User: What surface does this 88-residue minibinder cover on its target, a nuclear transport factor 2 family protein from Tenacibaculum?

Target sequence: MIKIFNLVFLTLFYSNIQSQNTVEEEKIKQTLSTFFNGLHQGDSTLIASVMHPTIKIQTTYTNTEGKSILKTDTKKQLLINIANKRESDTYFEKLHSYTIHVDNNLASVWTPYTFYYNNKKSHCGANTFQLFKTDGTWKIIYIADSRRKNNCTD

Starting binder: SEEEFQRAIDTLLRKREELLKRLGVTAKPWPEPDDDDGDSSDEMTEEEERLVLEYMEAMATLKELRRAIREGDYAEAERLVDYVKRNQ

Folding the sequences together gives this model.
């Protein structure tokens, strides 16, 4: 009887911890979904709604001379460029997986991706997102992506 | 009318160019990276925030007007033309 009660307590305690993590992970995925929907539609208002005011945005790649480059973009420039999307263009970033880590009001997400421009592979890599929860809402505080044109998954 | 539709489009395009000039930026098709390393501040001023919001609203209006015309939704197109006229 004591052993059975101890197992039930541990199972209930473990299940509650997993349920809370799942809720926060789904909220984080919703924030990312909003971001990518805005990207795909050229909806800069939608993307801005999930960005923290202090967001930092970076991209890494190897240039034609073989040098590693780190570019820093501004929130201003990103929003201008997204709003400039032509209706004749199709943007689609396919995410292959999510790796999510959550600790209280901080989260990170790793998303390998392939980007399609007008239905053709443009580049691929991975995104890293850092998120901060305030007032029950997850906002993106940092984005970086890597870009390459070789070894891209469909 | 097509003339009123085109005038509204031209008004929004002029507003776009004025706002880009005031913001000191060029618009590029996303997602092409710039090879230049930007050193500008990451945080916008209140004035810059207002200008970016105006840019985003103008571009959203332009896209909706073009969509309405393309899809033959002329009631919506006329509503958007009136909106552009009121907010010049």
């Amino acid at each position: 009887m004591i052993k059975i009660f101890n197992l039930v307590f541990l199972t209930l305690f473990y299940s509650n911890i997993q349920s809370q993590n799942t809720v926060e992970e789904e909220k984080i995925k919703q924030t990312l979904s909003t971001f990518f929907n805005g990207l795909h539609q050229g909806d800069s208002t939608l993307i801005a709604s999930v960005m923290h005011p202090t967001i930092k945005i970076q991209t890494t790649y190897t240039n034609t001379e073989g040098k590693s480059i780190l570019k820093t973009d501004t929130k201003k420039q990103l929003l201008i460029n997204i709003a400039n999307k032509r209706e004749s263009d199709t943007y689609f970033e396919k995410l292959h997986s999510y790796t999510i880590h959550v600790d209280n009001n901080l989260a990170s997400v790793w998303t390998p991706y392939t980007f399609y421009y007008n239905n053709k592979k443009s580049h691929c890599g991975a995104n890293t997102f850092q998120l901060f929860k305030t007032d029950g809402t997850w906002k993106i505080i940092y984005i970086a992506d890597s870009r390459r044109k070789n070894n891209c998954t469909d | 009318s097509e003339e009123e539709f085109q005038r509204a489009i031209d008004t929004l395009l002029r507003k776009r160019e004025e706002l880009l000039k005031r913001l000191g930026v060029t618009a590029k098709p996303w997602p092409e990276p710039d090879d230049d390393d930007g050193d500008s501040s990451d945080e916008m001023t209140e004035e810059e925030e207002r200008l970016v919001l105006e840019y985003m609203e103008a571009m959203a209006t332009l896209k909706e007007l073009r969509r309405a015309i393309r899809e033959g939704d002329y009631a919506e197109a006329e509503r958007l033309v009136d909106y552009v006229k009121r907010n010049q």

Advisor: It covers the target helix running from Lys75 to Asn84 and a neighbouring hydrophobic patch that includes Leu39, Ile82, Tyr91 and Phe115. The binder's first two helices rest against that helix, while the long loop between them reaches into the patch. All structures and changes in binding here are computed, and none is confirmed by measurement.

User: With the starting design as the reference, how does a candidate with E43M and R66H fare?

Advisor: It is predicted to bind about as well, so the reference stays. Binder loop residue 43 only grazes the target, at Thr54 as glutamate and at Pro53 too as methionine. Position 66, in the second helix, makes no lasting contact either way.

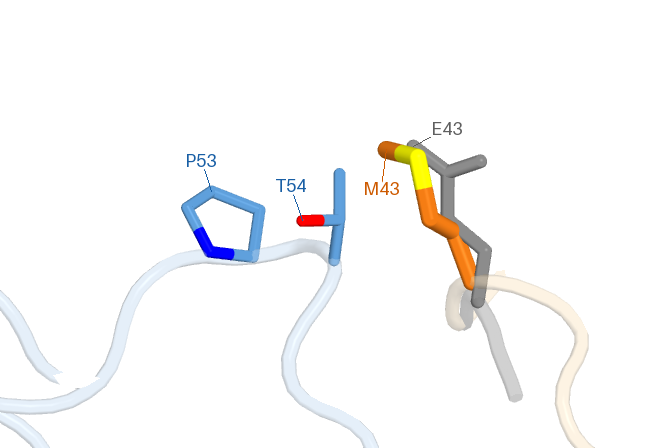
E43M beside target Pro53 and Thr54, with the old side chain gray, the new one orange and target residues blue. Throughout, dashed lines are the polar contacts of just the one model drawn; some don't hold up in repeat predictions, and the text doesn't count them.

User: What about E48Y with K63F?

Advisor: Predicted binding is far worse, and the pair is dropped. In the binder's second helix, Glu48 forms a salt bridge with target Lys76, and Lys63 hydrogen-bonds to the backbone of target Gly42 and Ala83. Aromatic replacements lack those charged groups, which may explain the loss, but the candidate cannot be placed reliably, so its contacts are unknown.

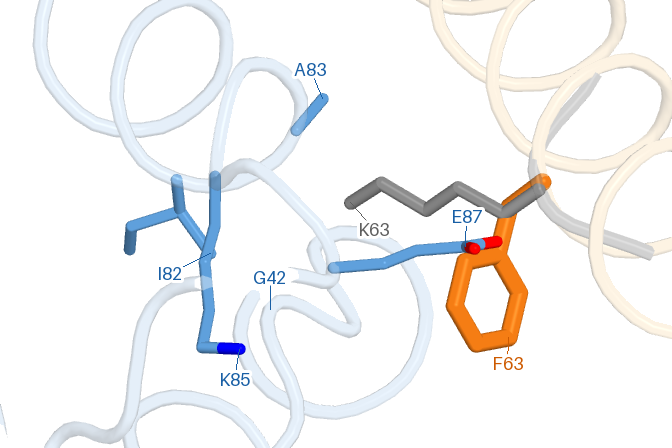
K63F laid onto the earlier design's pose, near target Gly42, Ala83 and Glu87.

User: And L20V with P29D?

Advisor: This candidate is predicted to bind worse and is set aside. Leu20, in the binder's first helix, leans on target Ile80, which the shorter valine no longer reaches. In the loop, Asp29 gains a salt bridge to target Arg86, where proline only brushes Asn84 and Tyr91. Binder Arg16 and Trp30 lose hydrogen bonds to target Asn84 and Tyr91, and the new charge pair apparently cannot compensate.

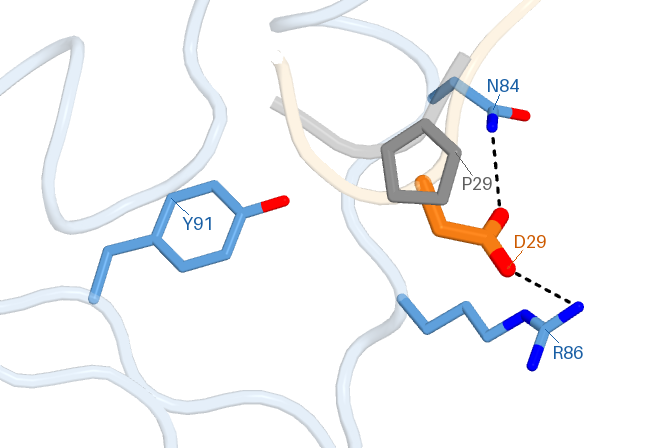
P29D with target Asn84, Arg86 and Tyr91.

User: What do M56Q and R67L do?

Advisor: They are predicted to make binding far worse, and neither is kept. Met56, in the binder's second helix, nestles against target Ser44, Thr45 and Leu79. Glutamine hydrogen-bonds to Ser44 but gives up the other two, while binder Leu67 merely skims target Glu87, where arginine has no settled partner. Lost hydrophobic contact at 56 is a plausible cause, though the substitutions are not separated.

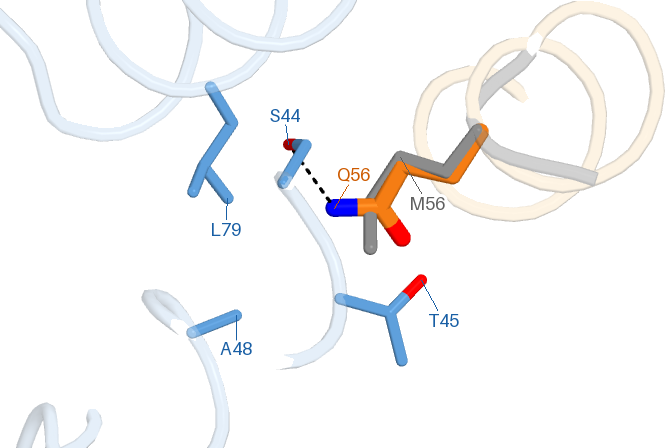
M56Q among target Ser44, Thr45, Ala48 and Leu79.

User: How about P31F and Y55F?

Advisor: The candidate is predicted to bind better and becomes the reference. Binder Pro31 touches target Phe115 and His123, whereas phenylalanine lies among Tyr91, Phe115 and Tyr117, keeping the backbone hydrogen bond to Arg147. In the second helix, Phe55 covers target Ile80 and Ala83 just as tyrosine does. A ring joining the aromatic cluster seems the likelier source of the gain, but both substitutions carry forward together.

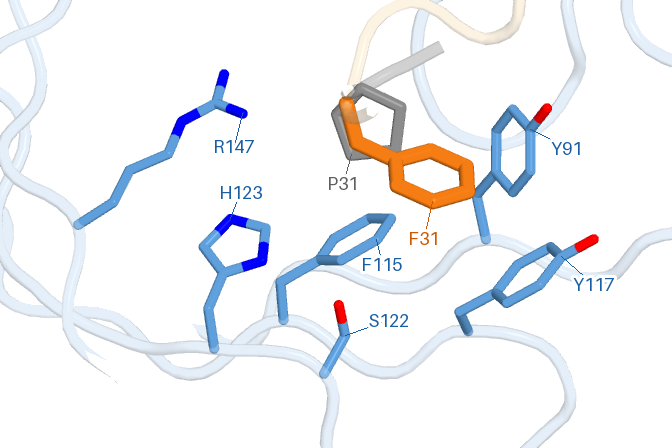
P31F with target Tyr91, Phe115, Tyr117, His123 and Arg147.

User: What happens with V52L and K63P?

Advisor: Worse binding is predicted, so the reference holds. In the binder's second helix, leucine at 52 contacts target Leu79 and Ile80 instead of valine's Lys76 and Leu79. Binder Lys63 only skirts target Gln41, Gly42 and Glu87 in this reference, and proline retains just the touch on Glu87. Proline also lacks the backbone NH a helix relies on, so distortion may contribute.

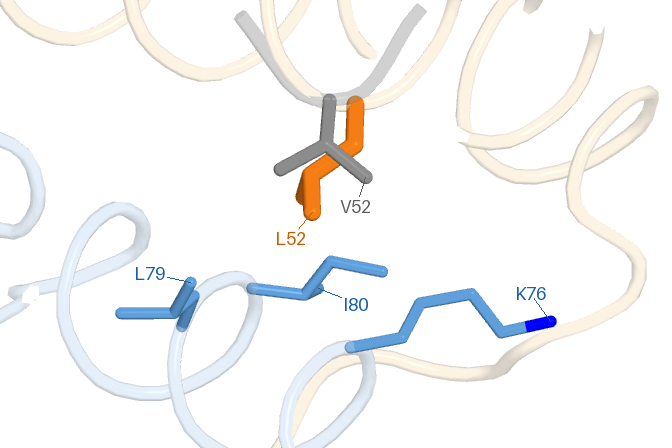
V52L against target Lys76, Leu79 and Ile80.

User: And E32L with D36N?

Advisor: Predicted binding is essentially unchanged, and neither is adopted. Binder residue 32 hardly meets target Arg147 before or after, and Asn36 adds only a faint touch on target Tyr61 to aspartate's on Lys71. These loop acids appear to contribute little despite the positive charges nearby.

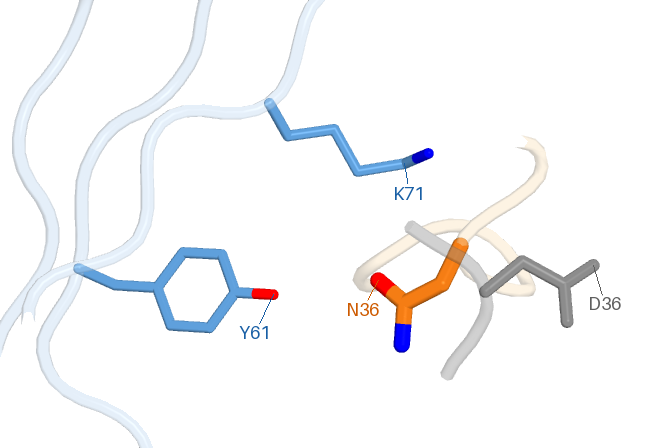
D36N near target Tyr61 and Lys71.

User: How do A27Q and K28L compare?

Advisor: This pair is predicted to bind far worse and is discarded. Binder Ala27 sits snugly against target Asn84, which glutamine scarcely touches. Leu28 loses lysine's backbone hydrogen bond to target Asn81, and binder Thr26 loses its own to Gln77. Since those are backbone bonds, the loop probably shifts along the target helix, and new contacts elsewhere do not make up for it.

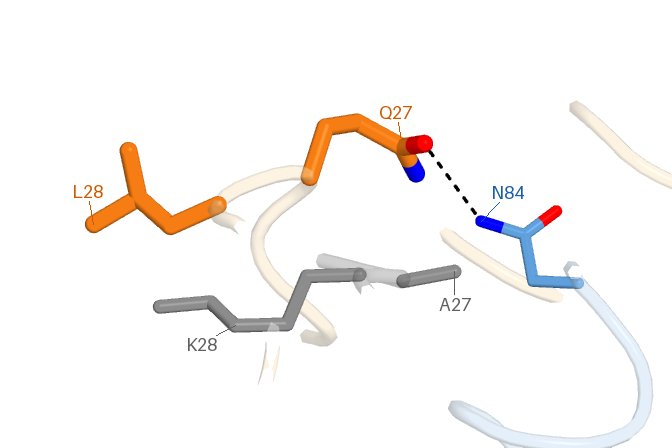
A27Q and K28L near target Asn84, with the old binder laid onto the new pose.

User: What about F31Y and D37S?

Advisor: The prediction is far worse binding, so both are dropped. The contacts do not explain it: binder Tyr31 keeps all of phenylalanine's partners and adds target His123, while loop position 37 has no regular partner before or after. Burying a hydroxyl could be costly, as could removing a negative charge, but both are conjecture.

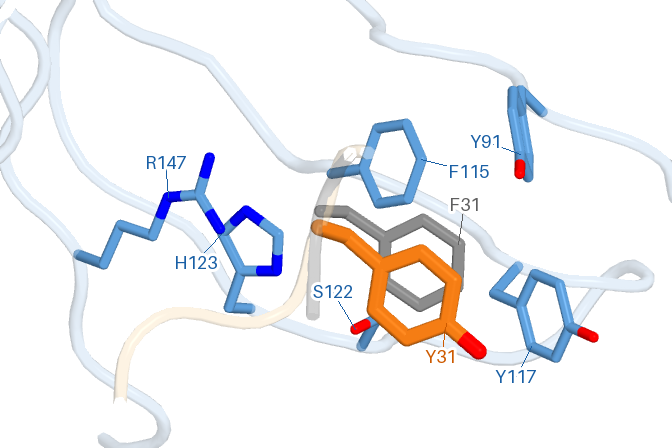
F31Y among target Tyr91, Phe115, Tyr117 and His123.

User: And K28R with D34S?

Advisor: Together they are predicted to bind better, making this candidate the reference. Binder Arg28 keeps the backbone hydrogen bond to target Asn81, lies along Gln77 and adds a salt bridge to Asp73, plausibly through its longer reach and broad guanidinium group. Further along the loop, Ser34 trades aspartate's salt bridge and side-by-side contact with target Lys71 for a backbone hydrogen bond. Neither substitution can take the credit alone.

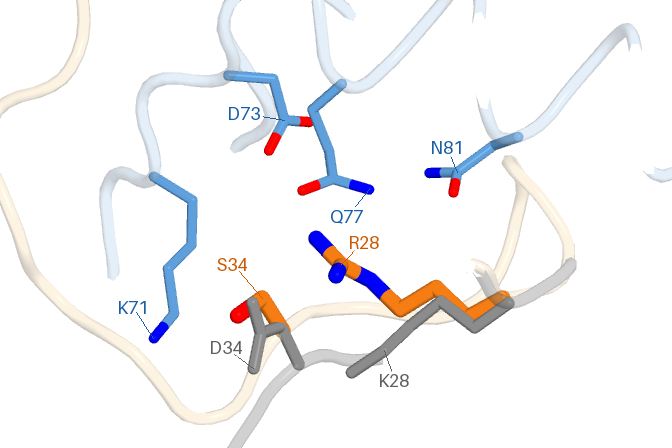
K28R and D34S with target Lys71, Asp73, Gln77 and Asn81.

User: What do W30P and D42N do?

Advisor: They leave predicted binding about the same and are not carried forward. Binder Trp30 contacts target Leu39, Ile82, Tyr91 and Phe115. Proline loses Phe115 but keeps the rest and adds a backbone hydrogen bond to Arg147. Binder Asn42 bonds to the backbone of target Ile55, where aspartate is unengaged. These gains may offset the smaller ring.

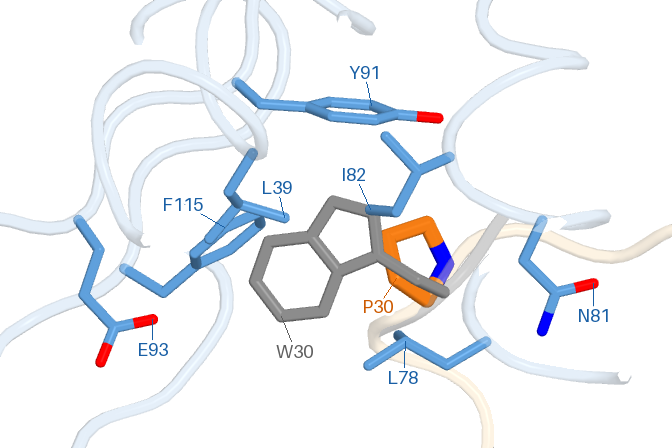
W30P with target Leu39, Ile82, Tyr91 and Phe115.

User: How about R16P and R66S?

Advisor: This candidate is predicted to bind worse, so the reference stands. Proline removes the hydrogen bond from binder Arg16 to target Asn84 and may disturb the first helix. Binder Leu23 and Met59 also lose contact with target Ile80 and Asn84 respectively, although Leu20 regains Ile80. Binder Ser66 only brushes target Glu87, replacing an unpartnered arginine.

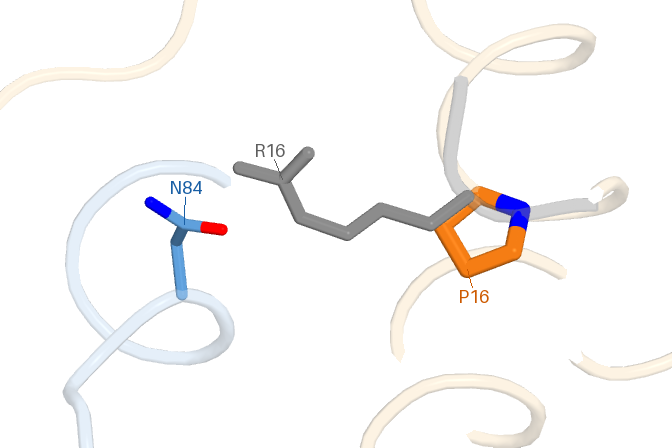
R16P beside target Asn84.

User: And G38S with D42N?

Advisor: No real difference in binding is predicted, and neither is kept. Serine loses binder Gly38's fleeting touch on target Thr72. Binder Asn42, unlike aspartate, hydrogen-bonds to the backbone of target Ile55 and Lys75 and rests on Thr74. Extra polar contacts on an exposed loop may do little more than replace bonds to water.

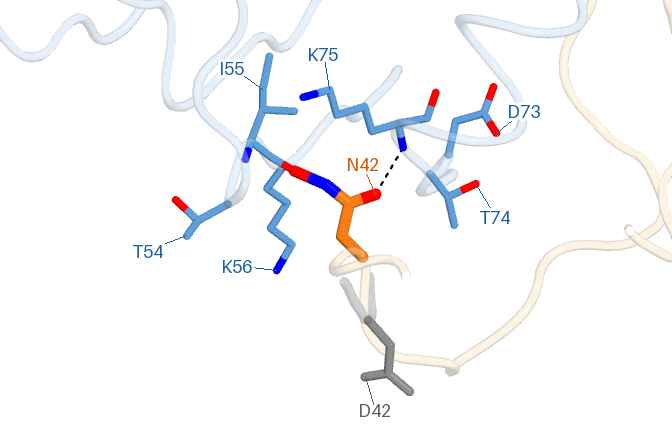
D42N near target Ile55, Thr74 and Lys75.

User: What about D35E and D37N?

Advisor: Predicted binding stays about level, and so the reference stays too. Binder residue 35 bonds to target Lys71 through the backbone, which either acid can do. Binder Asp37 forms a salt bridge with Lys71 in this reference, and asparagine gives it up, suggesting that the bridge is dispensable.

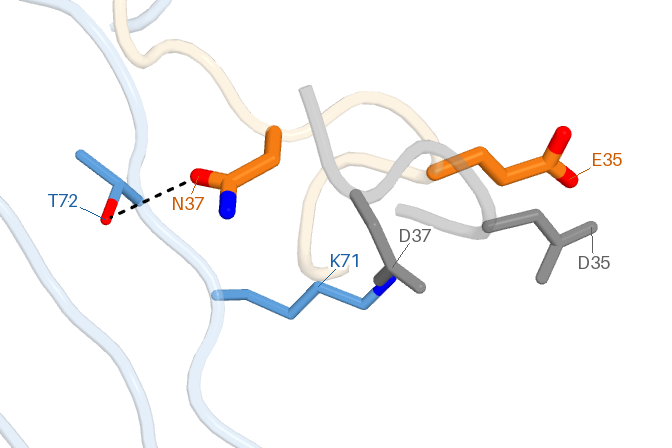
D35E and D37N by target Lys71 and Thr72.

User: And D37N paired with D42N?

Advisor: It is predicted to bind much like the reference and is not adopted. Binder Asn37 rests against target Lys71 without the salt bridge, and Asn42 finds no stable partner this time. Its contacts differ between candidates, which would fit a mobile stretch of loop.

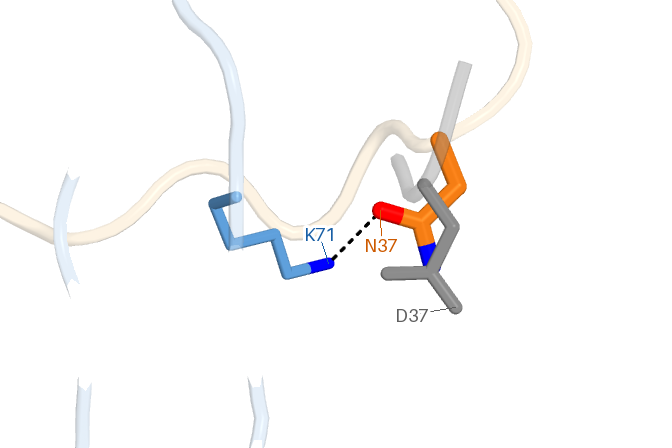
D37N beside target Lys71.

User: How do A27F and F31L fare?

Advisor: Far worse binding is predicted, and both are rejected. Binder Phe27 still meets target Asn84, but binder Met59 loses that contact, and Lys63 loses target Glu87, perhaps through crowding. Binder Leu31 keeps target Phe115, Tyr117 and the backbone bond to Arg147 but misses Tyr91. Either the added bulk or the lost ring could be responsible.

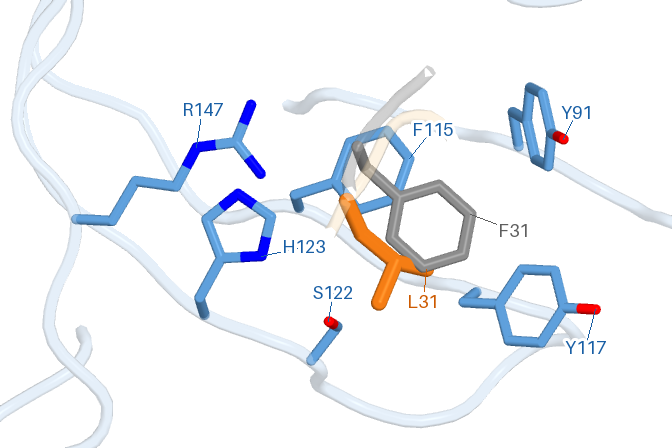
F31L with target Tyr91, Phe115, Tyr117 and Arg147.

User: And E17R with V81A?

Advisor: Binding is predicted to be about equal, leaving the reference in place. These positions, in the binder's first and third helices, make no sustained target contact before or after.

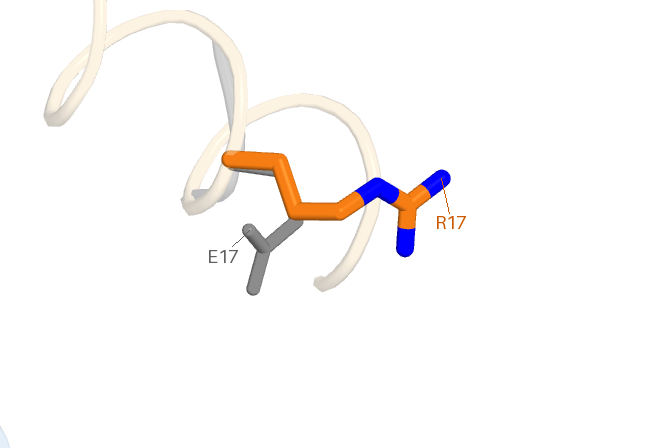
E17R, with no target residue close enough to be drawn.

User: Which design is best overall?

Advisor: The one carrying K28R, P31F, D34S and Y55F. It is predicted to bind far better than the starting design, with a confidently modelled interface.

Final sequence: SEEEFQRAIDTLLRKREELLKRLGVTARPWFEPSDDDGDSSDEMTEEEERLVLEFMEAMATLKELRRAIREGDYAEAERLVDYVKRNQ

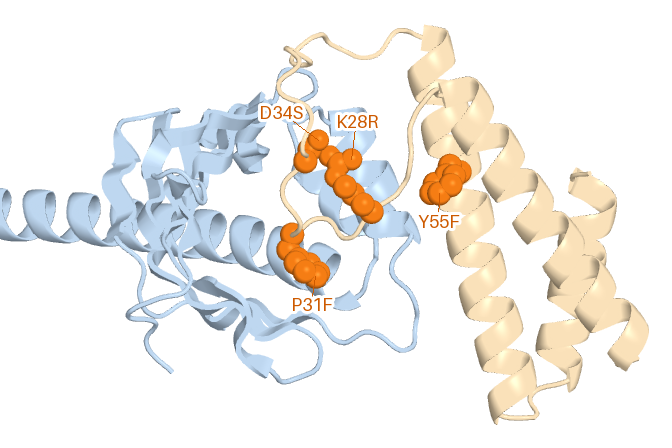
The final complex, with the target pale blue, the binder pale orange and side chains that differ from the start as orange spheres.

User: So what does this target want from a binder?

Advisor: Substitutions come in pairs here, so preferences at single positions are inferences. In the loop, the predictions favor phenylalanine at binder position 31, among target Tyr91, Phe115 and Tyr117, and a nonpolar ring at 30, tryptophan or proline, against Leu39 and Ile82. They also favor a small alanine at 27 beside target Asn84, arginine at 28 reaching Asp73, and loop backbone bonds to Gln77, Asn81 and Arg147. Serine at 34 belongs to the best design, bonding to Lys71 through the backbone.

From the binder's helices, they favor hydrophobic Val52, Phe55 and Met56 over target Leu79, Ile80 and Ala83. Polar residues flank these: binder Arg16 meets target Asn84, Glu48 meets Lys76, and Lys63 meets the backbone of Gly42 and Ala83.

Candidates are predicted to bind worse when they carry bulk at 27, tyrosine or leucine at 31, glutamine at 56, a shorter side chain at 20, proline at helical positions 16 or 63, or aromatics at 48 and 63 together. Replacing the loop acids at 32, 35, 36 and 42, or Asp37 with asparagine, makes little predicted difference.